The target is a radical SAM core domain-containing protein from Mesangiospermae, possibly a single domain of it.

Target sequence: MATYRSVFDAAELRAQLNDAGINTKFMASIWKYVLQNPGCELGEIPDLPSSAYRLLRTKFKPFTSTVHSVFHSTDGVTTKLLIKLQNGAFVEAVIMTYDTRLGKYGGKPRLGGPRSTLCISSQVGCKMGCKFCATGTMGFKNNLTSGEIVEQLVHASLLTNIRNIVFMGMGEPLNNYTALVEAVRVMTGSPFQLSPKRITVSTVMPPKFVLCRYSYQLYYVYYYPCHSI

Starting binder sequence: MTEKREYEFKYIDSNGKERTGTAKITVIRNGDELTLDPDGFELEVDDDDDDDDDDEIFQAMVDFAIFSILDRRKRQ

Folding the sequences together gives this model.
């Protein structure tokens, strides 16, 4: 059964380019073109070796997922993208927009303006109606590929400028650690160039595994519910 | 009507050191709608900190607060 991989699946793209004797420097050029030309075919990308076009056309797509629906909250704070994966499953990506002048840090007002954070799914298995809830309680789970994770950022970037990334409600970081790290490498490299300081993993337990990747600076925000009274 | 909530959190600073802190938020209830009080958000961390990190940690905790309010709306 022929299944296409996302061009944003860096590990697979790199392996295929290497196997064909093609310089992997072209990976960033491919991603840049797709970001600048949504809806393109991979054959339209200029200045690639001729052998690259055959490889790209047969094994990859610029997108393996589509935005099925977009939902805006009534207060304008959130935009939910319902994304359909190649296998027909759905995941949610949520854009949260907040003016950073709200609140104080160490008693000081914050400077800034509206900033958008994208909450990215790393797993499938949550029913569509369990929005923002823990996915681990809703039955069947599948891990997303790193390409499917990165595609959520690409889809959201077509709607608004994304400054920050958060992985909330991931459940079991060990289940998808490799894909998560690879996706973060893509997001922090050319052409995305997100600052590692702006990528957050929120989990129930501190995941030693991200700390073992000392070559990446990821912020963790560990959630411990505290009751107000 | 206002409601105060408090969250404990941990993060890894730019030097690789694990830090702890507390976020206090104030939620305003207007009928069935919950919103975040713009002046009621406070963030405290356990050390005199590296100012280089404070903007991004503040942003992360704001994102968490917004998410928790949205999650509350859907649990019913």
């Amino acid at each position: 059964m022929a299944t296409y991989r996302s061009v944003f699946d860096a590990a697979e793209l790199r392996a295929q380019l290497n196997d064909a004797g093609i310089n992997t420097k072209f990976m960033a050029s491919i991603w840049k073109y797709v970001l600048q030309n949504p809806g393109c075919e991979l054959g339209e990308i200029p200045d690639l070796p001729s052998s690259a076009y055959r490889l790209l056309r047969t094994k990859f797509k610029p997108f393996t997922s589509t935005v099925h629906s977009v939902f805006h909250s009534t207060d304008g704070v959130t935009t939910k993208l319902l994304i359909k994966l190649q296998n027909g499953a759905f995941v949610e990506a949520v854009i949260m927009t907040y003016d950073t002048r709200l609140g104080k840090y160490g008693g000081k007002p914050r400077l800034g303006g509206p900033r958008s954070t994208l909450c990215i799914s790393s797993q499938v298995g949550c029913k569509m109606g369990c929005k923002f809830c823990a996915t681990g309680t809703m039955g069947f789970k599948n891990n997303l590929t790193s390409g499917e994770i990165v595609e959520q950022l690409v889809h959201a970037s077509l709607l608004t400028n994304i400054r920050n990334i958060v992985f909330m409600g991931m459940g079991e970081p060990l289940n998808n650690y490799t894909a998560l790290v690879e996706a973060v490498r893509v997001m922090t490299g050319s052409p995305f160039q997100l600052s590692p300081k702006r990528i957050t993993v929120s989990t129930v337990m501190p995941p030693k595994f991200v700390l073992c990747r000392y070559s990446y600076q990821l912020y963790y925000v560990y959630y411990y519910p505290c009751h107000s009274i | 009507m206002t409601e105060k909530r408090e969250y404990e959190f941990k993060y890894i600073d730019s030097n690789g050191k694990e830090r702890t802190g507390t976020a206090k938020i104030t939620v305003i209830r207007n009928g069935d709608e919950l919103t975040l009080d713009p002046d009621g958000f406070e963030l405290e961390v356990d050390d005199d900190d590296d100012d280089d990190d404070d903007d991004e940690i503040f942003q992360a905790m704001v994102d968490f607060a917004i998410f928790s309010i949205l999650d509350r709306r859907k649990r019913q």

None of these binders has been made or tested, and every structure and outcome is a computed prediction.

## Step 1: position 67

Mutating phenylalanine 67 to proline in the binder's helix makes a far poorer predicted binder than the parent, the best design so far, which here is the starting sequence. Phe67 rests against the target's Met168, while the variant cannot be placed reliably. Proline removes a large hydrophobic side chain and a backbone hydrogen-bond donor, so both packing and the helix may suffer.

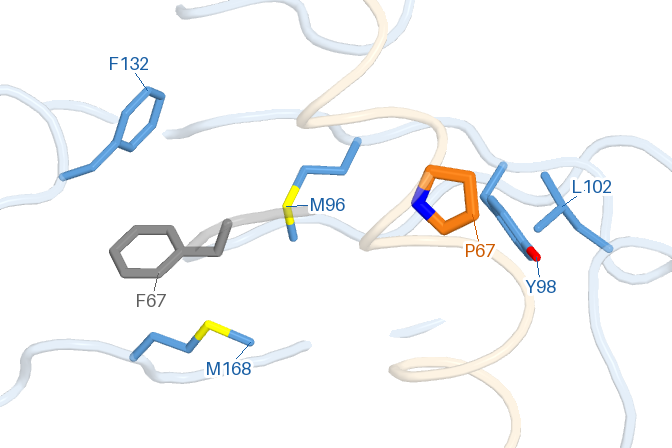
Phenylalanine 67 to proline, overlaid on the parent's pose, with the old side chain gray, the new one orange and target residues including Met96, Tyr98 and Met168 blue. Here and below, any dashes link polar atoms that lie close in one sampled model; the text counts only contacts that most of the models share.

## Step 2: positions 9, 41 and 74

Predicted affinity falls with phenylalanine 9 to aspartate, phenylalanine 41 to asparagine and lysine 74 to valine. In the parent, strand residue Phe9 grazes the target's Val221 and Tyr222, loop residue Phe41 pairs its backbone with the target's Lys104, and Lys74 has no consistent partner. The variant's placement is uncertain. Losing the aromatic rings may weaken the binder's own fold, but the mutations cannot be judged separately.

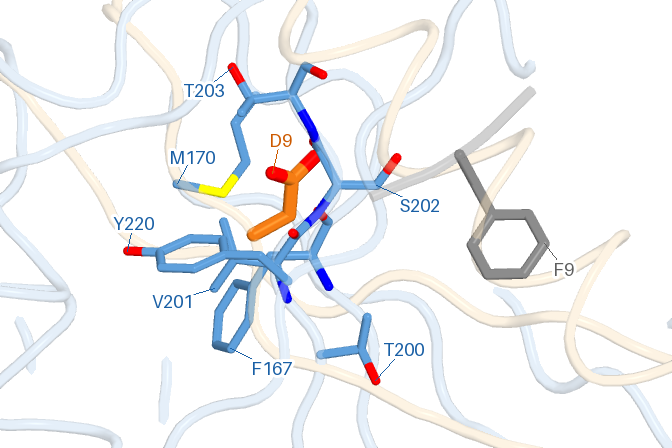
Phenylalanine 9 to aspartate, overlaid on the parent's pose, with target residues including Phe167, Thr200 and Tyr220.

## Step 3: position 36

Leucine 36 to alanine, in the binder's third strand, leaves predicted affinity about level and is not kept. Neither side chain holds onto the target. The binder shifts, reaching target residues Ser73, Thr74 and Asp75 while giving up contacts with Val77, Met96 and Asn164, and these changes may offset each other.

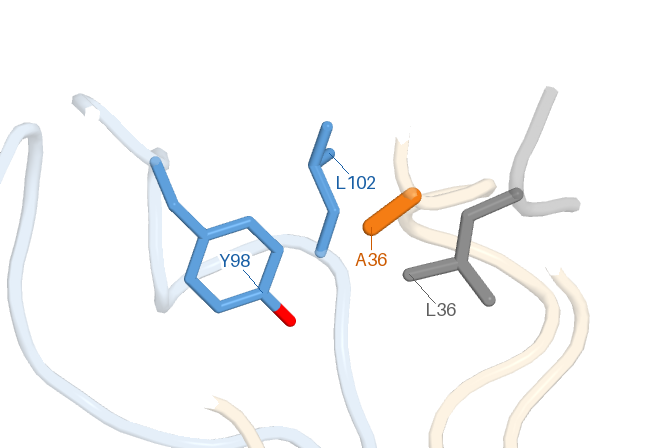
Leucine 36 to alanine, with the target's Tyr98 and Leu102.

## Step 4: position 68

Serine 68 to asparagine is predicted to stabilize the complex, and the variant becomes the parent. This helix position has no lasting contact with the target before or after, so the contacts do not explain the gain.

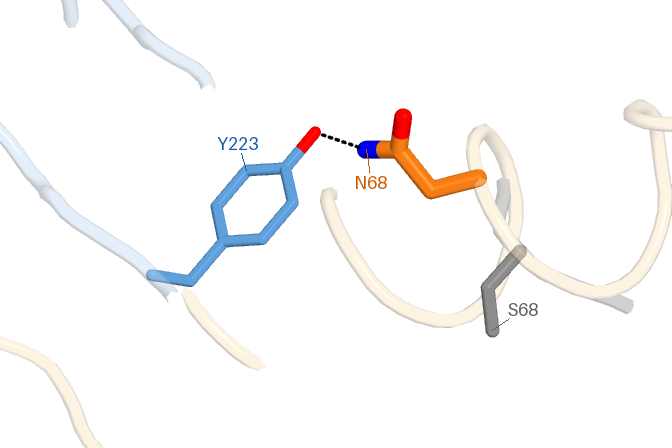
Serine 68 to asparagine, with the target's Tyr223.

## Step 5: position 8

With glutamate 8 to lysine, predicted binding is essentially unchanged, and the parent stays. Both side chains lie against the target's Tyr224 from the binder's first strand, and lysine also reaches Cys226. Tolerance of a charge reversal suggests that this contact relies on the side chain's hydrocarbon portion more than on its charge.

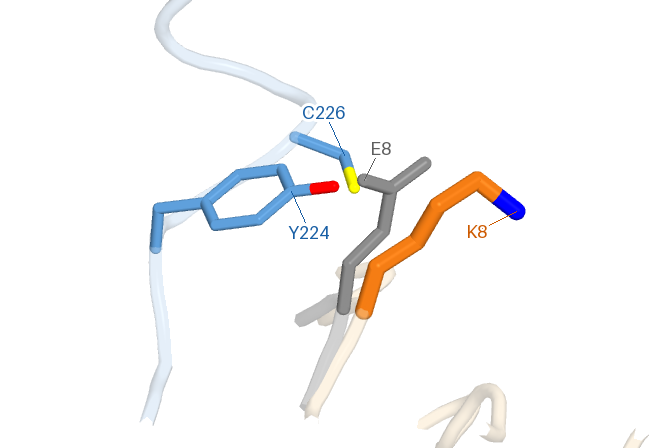
Glutamate 8 to lysine, with the target's Tyr224 and Cys226.

## Step 6: positions 56 and 58

Glutamate 56 to asparagine and phenylalanine 58 to glutamine, both in the helix, make little difference to predicted affinity and are set aside. Glu56 forms salt bridges with the target's Arg163 and Arg198, whereas Asn56 only leans on Lys197. Gln58 keeps the phenylalanine's contacts with target Tyr105 and Arg110 but loses Gly103 and Lys104.

Compensation may come from the binder's Gln59, now hydrogen bonded to the target's Arg110, and its Val62, now against Tyr105. The Glu56 salt bridges appear dispensable in this combination.

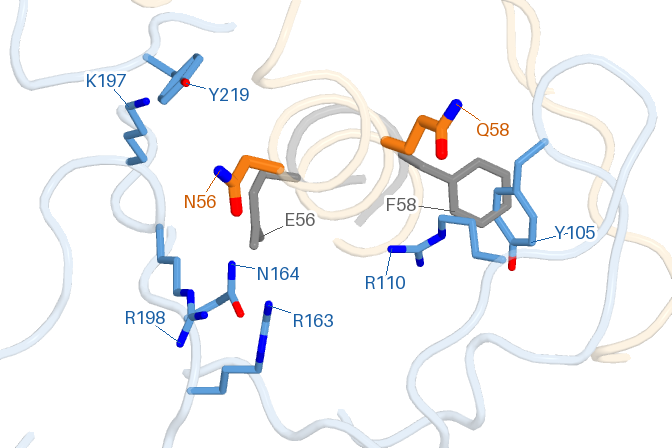
Glutamate 56 to asparagine and phenylalanine 58 to glutamine, with target residues including Tyr105, Arg110, Arg163 and Arg198.

## Step 7: positions 8 and 55

The variant with glutamate 8 to glutamine and aspartate 55 to tyrosine scores below the parent in predicted binding and is dropped. Asp55, early in the helix, forms salt bridges with the target's Arg110, Arg115 and Arg163. Tyrosine hydrogen bonds to target Thr100, Arg110 and Arg115, but offers no negative charge to this basic cluster. That is a plausible cause, although Gln8 also lets go of the target's Tyr224.

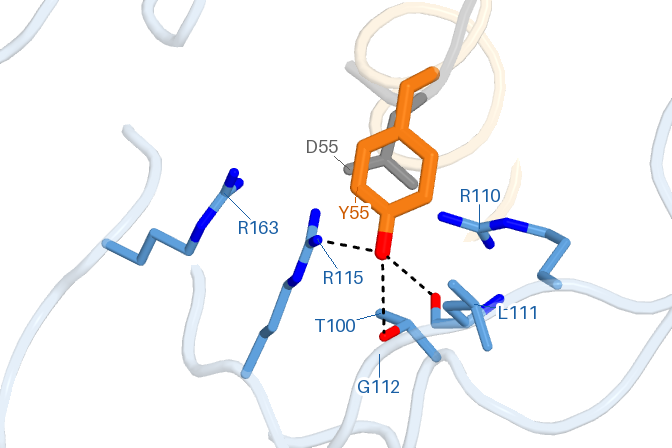
Aspartate 55 to tyrosine, with target residues including Thr100, Arg110, Arg115 and Arg163.

## Step 8: positions 64 and 67

Predicted affinity falls sharply when phenylalanine 64 to tryptophan is combined with phenylalanine 67 to arginine, and the pair is discarded. In this parent, Phe67 sits among the target's Val94, Met96, Cys119 and Met168, while Phe64 has no regular contact. No dependable pose emerges for the variant. Burying a charge in that hydrophobic patch would be costly, and the larger tryptophan could add crowding.

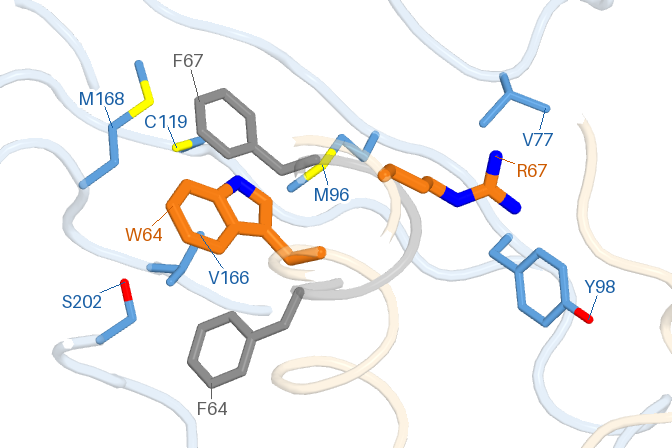
Phenylalanine 64 to tryptophan and phenylalanine 67 to arginine, overlaid on the parent's pose, with target residues including Met96, Cys119 and Met168.

## Step 9: positions 34, 55 and 58

Leucine 34 to arginine, aspartate 55 to glycine and phenylalanine 58 to leucine give a poorer predicted binder, so the parent remains. Arg34, in the third strand, only brushes the target's Asp75. Gly55 abandons the arginine cluster and may loosen the helix, while Leu58 retains only target Tyr105. Since glutamine at 58 is tolerated in step 6, position 55 is the likelier cause, though it is not isolated.

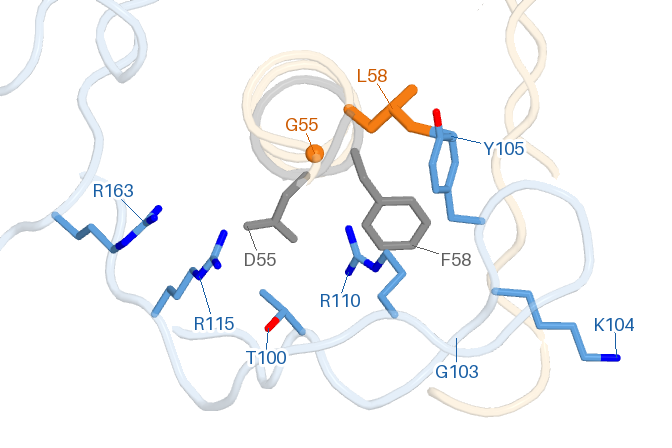
Aspartate 55 to glycine and phenylalanine 58 to leucine, with target residues including Tyr105, Arg110, Arg115 and Arg163.

## Step 10: positions 18 and 64

Together, glutamate 18 to tyrosine and phenylalanine 64 to isoleucine are predicted to destabilize the complex substantially, and neither is retained. Position 18, in the second strand, trades a glancing contact with target Lys208 for one with Pro207. The binder moves, and Ile64 settles against the target's Met168, Val221 and Tyr223. These added contacts do not account for the loss. A beta-branched residue may suit the helix less well, or the phenyl ring may support the binder's fold.

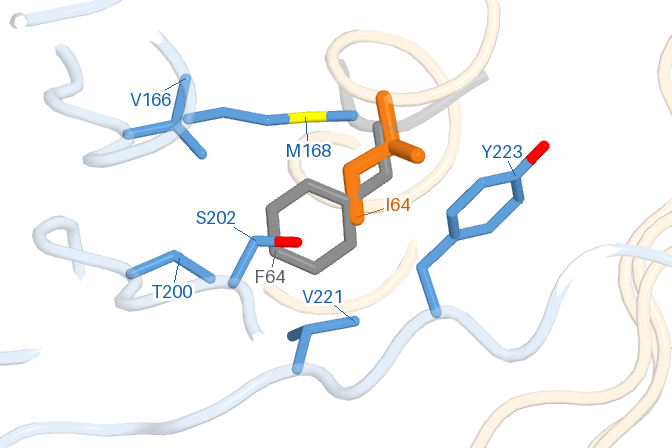
Phenylalanine 64 to isoleucine, with target residues including Met168, Val221 and Tyr223.

## Step 11: positions 9 and 14

Phenylalanine 9 to serine with serine 14 to glycine lowers predicted affinity and is not adopted. Ser9 touches the target's Tyr223, but loop residue Gly14 lacks the backbone hydrogen bond that Ser14 makes to target Gln217. The binder's Ile66 also leaves the target's Val77. As in step 2, a small polar residue replaces Phe9, hinting at a structural role for the ring without proving one.

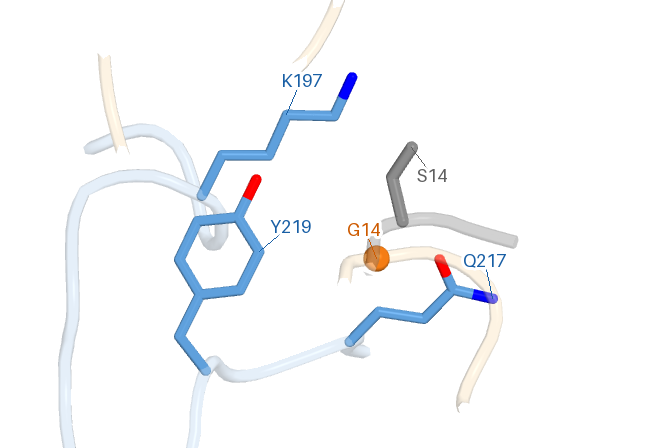
Serine 14 to glycine, with the target's Lys197, Gln217 and Tyr219.

## Step 12: positions 52, 53 and 55

Aspartate 52 to glutamine, aspartate 53 to isoleucine and aspartate 55 to tryptophan score far below the parent in predicted binding and are rejected. In the parent, loop residues Asp52 and Asp53 respectively skim the target's Lys197 and hydrogen bond to its Tyr219, and Asp55 engages the arginines. The variant has no well-defined binding position. Removing so much negative charge beside a basic surface probably hurts, and the tryptophan's bulk may too.

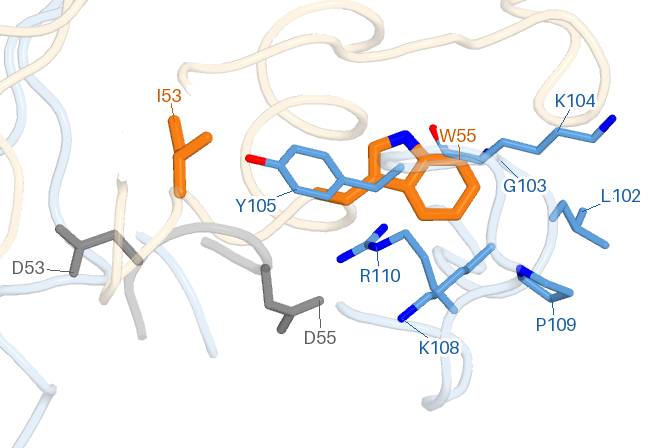
Aspartate 53 to isoleucine and aspartate 55 to tryptophan, overlaid on the parent's pose, with target residues including Tyr105, Lys108 and Arg110.

## Step 13: positions 5 and 67

After arginine 5 to histidine and phenylalanine 67 to glutamine, predicted affinity falls and the parent stands. Position 5, in the first strand, is only marginally in contact with target Ser228 either way. The binder shifts, and Gln67 keeps the target's Met168 but loses Val94, Met96 and Cys119. Along with the proline and arginine variants, this suggests that the patch favors a large nonpolar side chain.

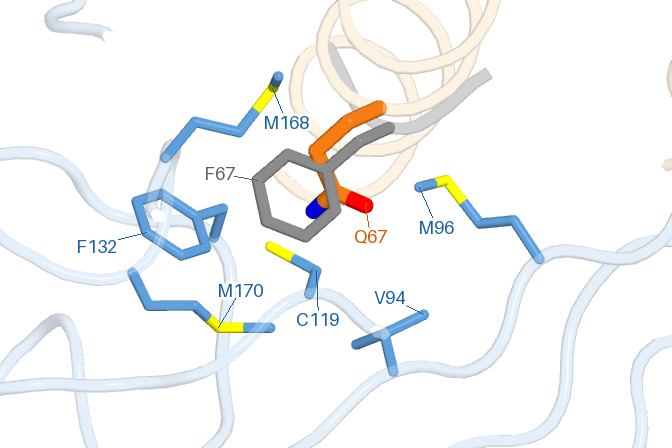
Phenylalanine 67 to glutamine, with target residues including Val94, Met96, Cys119 and Met168.

## Step 14: positions 54, 63 and 66

Aspartate 54 to valine, aspartate 63 to alanine and isoleucine 66 to tyrosine, all in the helix, yield a better predicted binder, which becomes the parent. Val54 stays against the target's Tyr105 without the aspartate's hydrogen bond. Ala63 meets target Val166, where Asp63 lay against Met96 and hydrogen bonded to Thr117. Tyr66 keeps target Val77 and Met96, exchanging Tyr98 for Thr78.

Taking carboxylates off largely nonpolar surfaces may reduce the cost of shedding water, though no single mutation can be credited. The gain comes despite a shifted pose in which the binder's Asp55 loses its salt bridge to target Arg163.

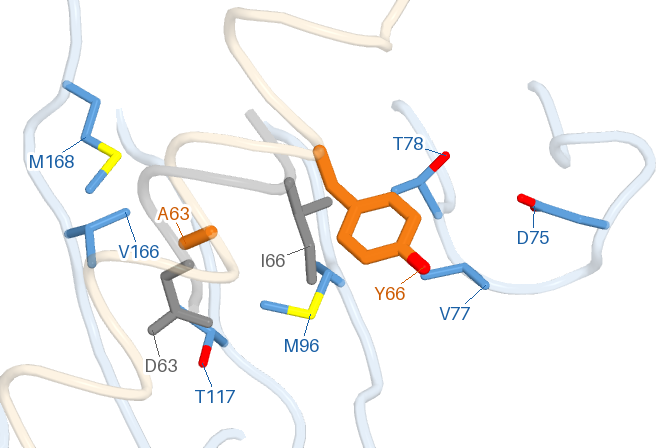
Aspartate 63 to alanine and isoleucine 66 to tyrosine, with target residues including Val77, Thr78, Met96 and Val166.

## Step 15: positions 43 and 51

Predicted affinity rises with leucine 43 to methionine and aspartate 51 to methionine, and both are kept. In the fourth strand, Leu43 pairs its backbone with the target's Lys104, and Met43 extends that pairing to Gly106 while lying against Tyr105. Loop residue Met51 gives up the aspartate's salt bridge to target Lys108 and just reaches Tyr105.

As the pose adjusts, the binder's Val45 and Asp48 also hydrogen bond to the target's Tyr105. A closer fit around this loop may outweigh the lost salt bridge and lost contacts with target Tyr98 and Tyr219.

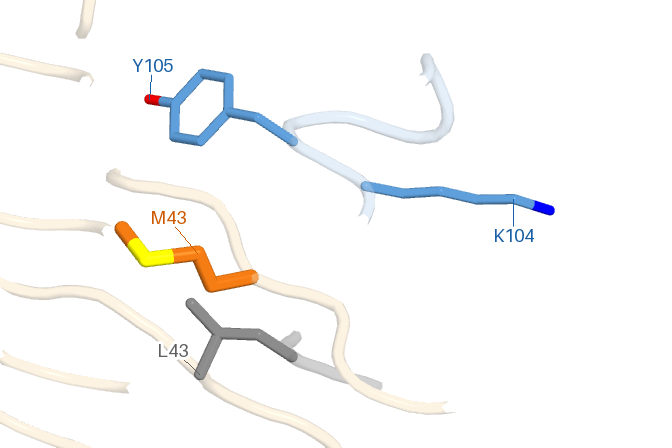
Leucine 43 to methionine, with the target's Lys104 and Tyr105.

## The resulting design

The best design overall carries the mutations from steps 4, 14 and 15. It scores far above the start in predicted binding, and its interface is modelled with confidence.

Final binder sequence: MTEKREYEFKYIDSNGKERTGTAKITVIRNGDELTLDPDGFEMEVDDDDDMDDVDEIFQAMVAFAYFNILDRRKRQ

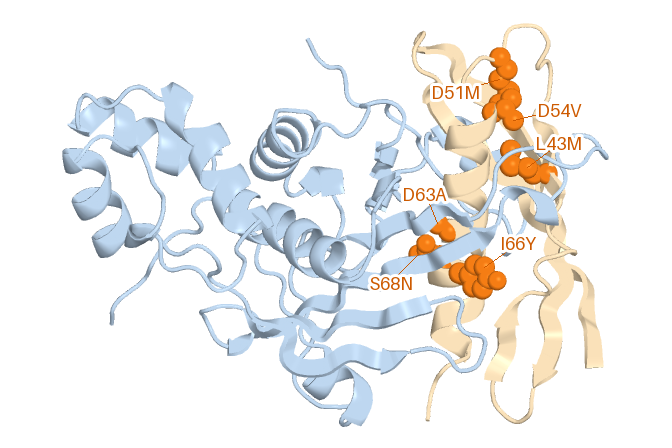
The whole final complex, with the target pale blue, the binder pale orange and side chains that differ from the start as orange spheres.

## What the target wants

The predictions favor a helix with a hydrophobic face against the target's strands. The binder's Phe67 has the clearest support, covering target Val94, Met96, Cys119 and Val166. Beside it, the favored design has a small Ala63 and aromatic Phe64 and Tyr66, the latter two meeting target Met168 and Val77 respectively.

At the target's Lys104 to Gly106 loop, the predictions favor backbone pairing from binder positions 41 and 43, with Met43, Val45, Val54 and Phe58 around the target's Tyr105. Negative charge seems most useful at binder position 55, facing target Arg110. Every variant replacing that aspartate fares worse, though each carries other mutations. Binder positions 51, 54 and 63 can do without their acids, and position 8 accepts glutamate or lysine.

The predictions argue against proline, charged or polar residues at binder position 67, and against stripping the acids from 52, 53 and 55 together. More tentatively, they favor leaving the binder's Phe9 and Phe64 in place, even when these show little contact with the target.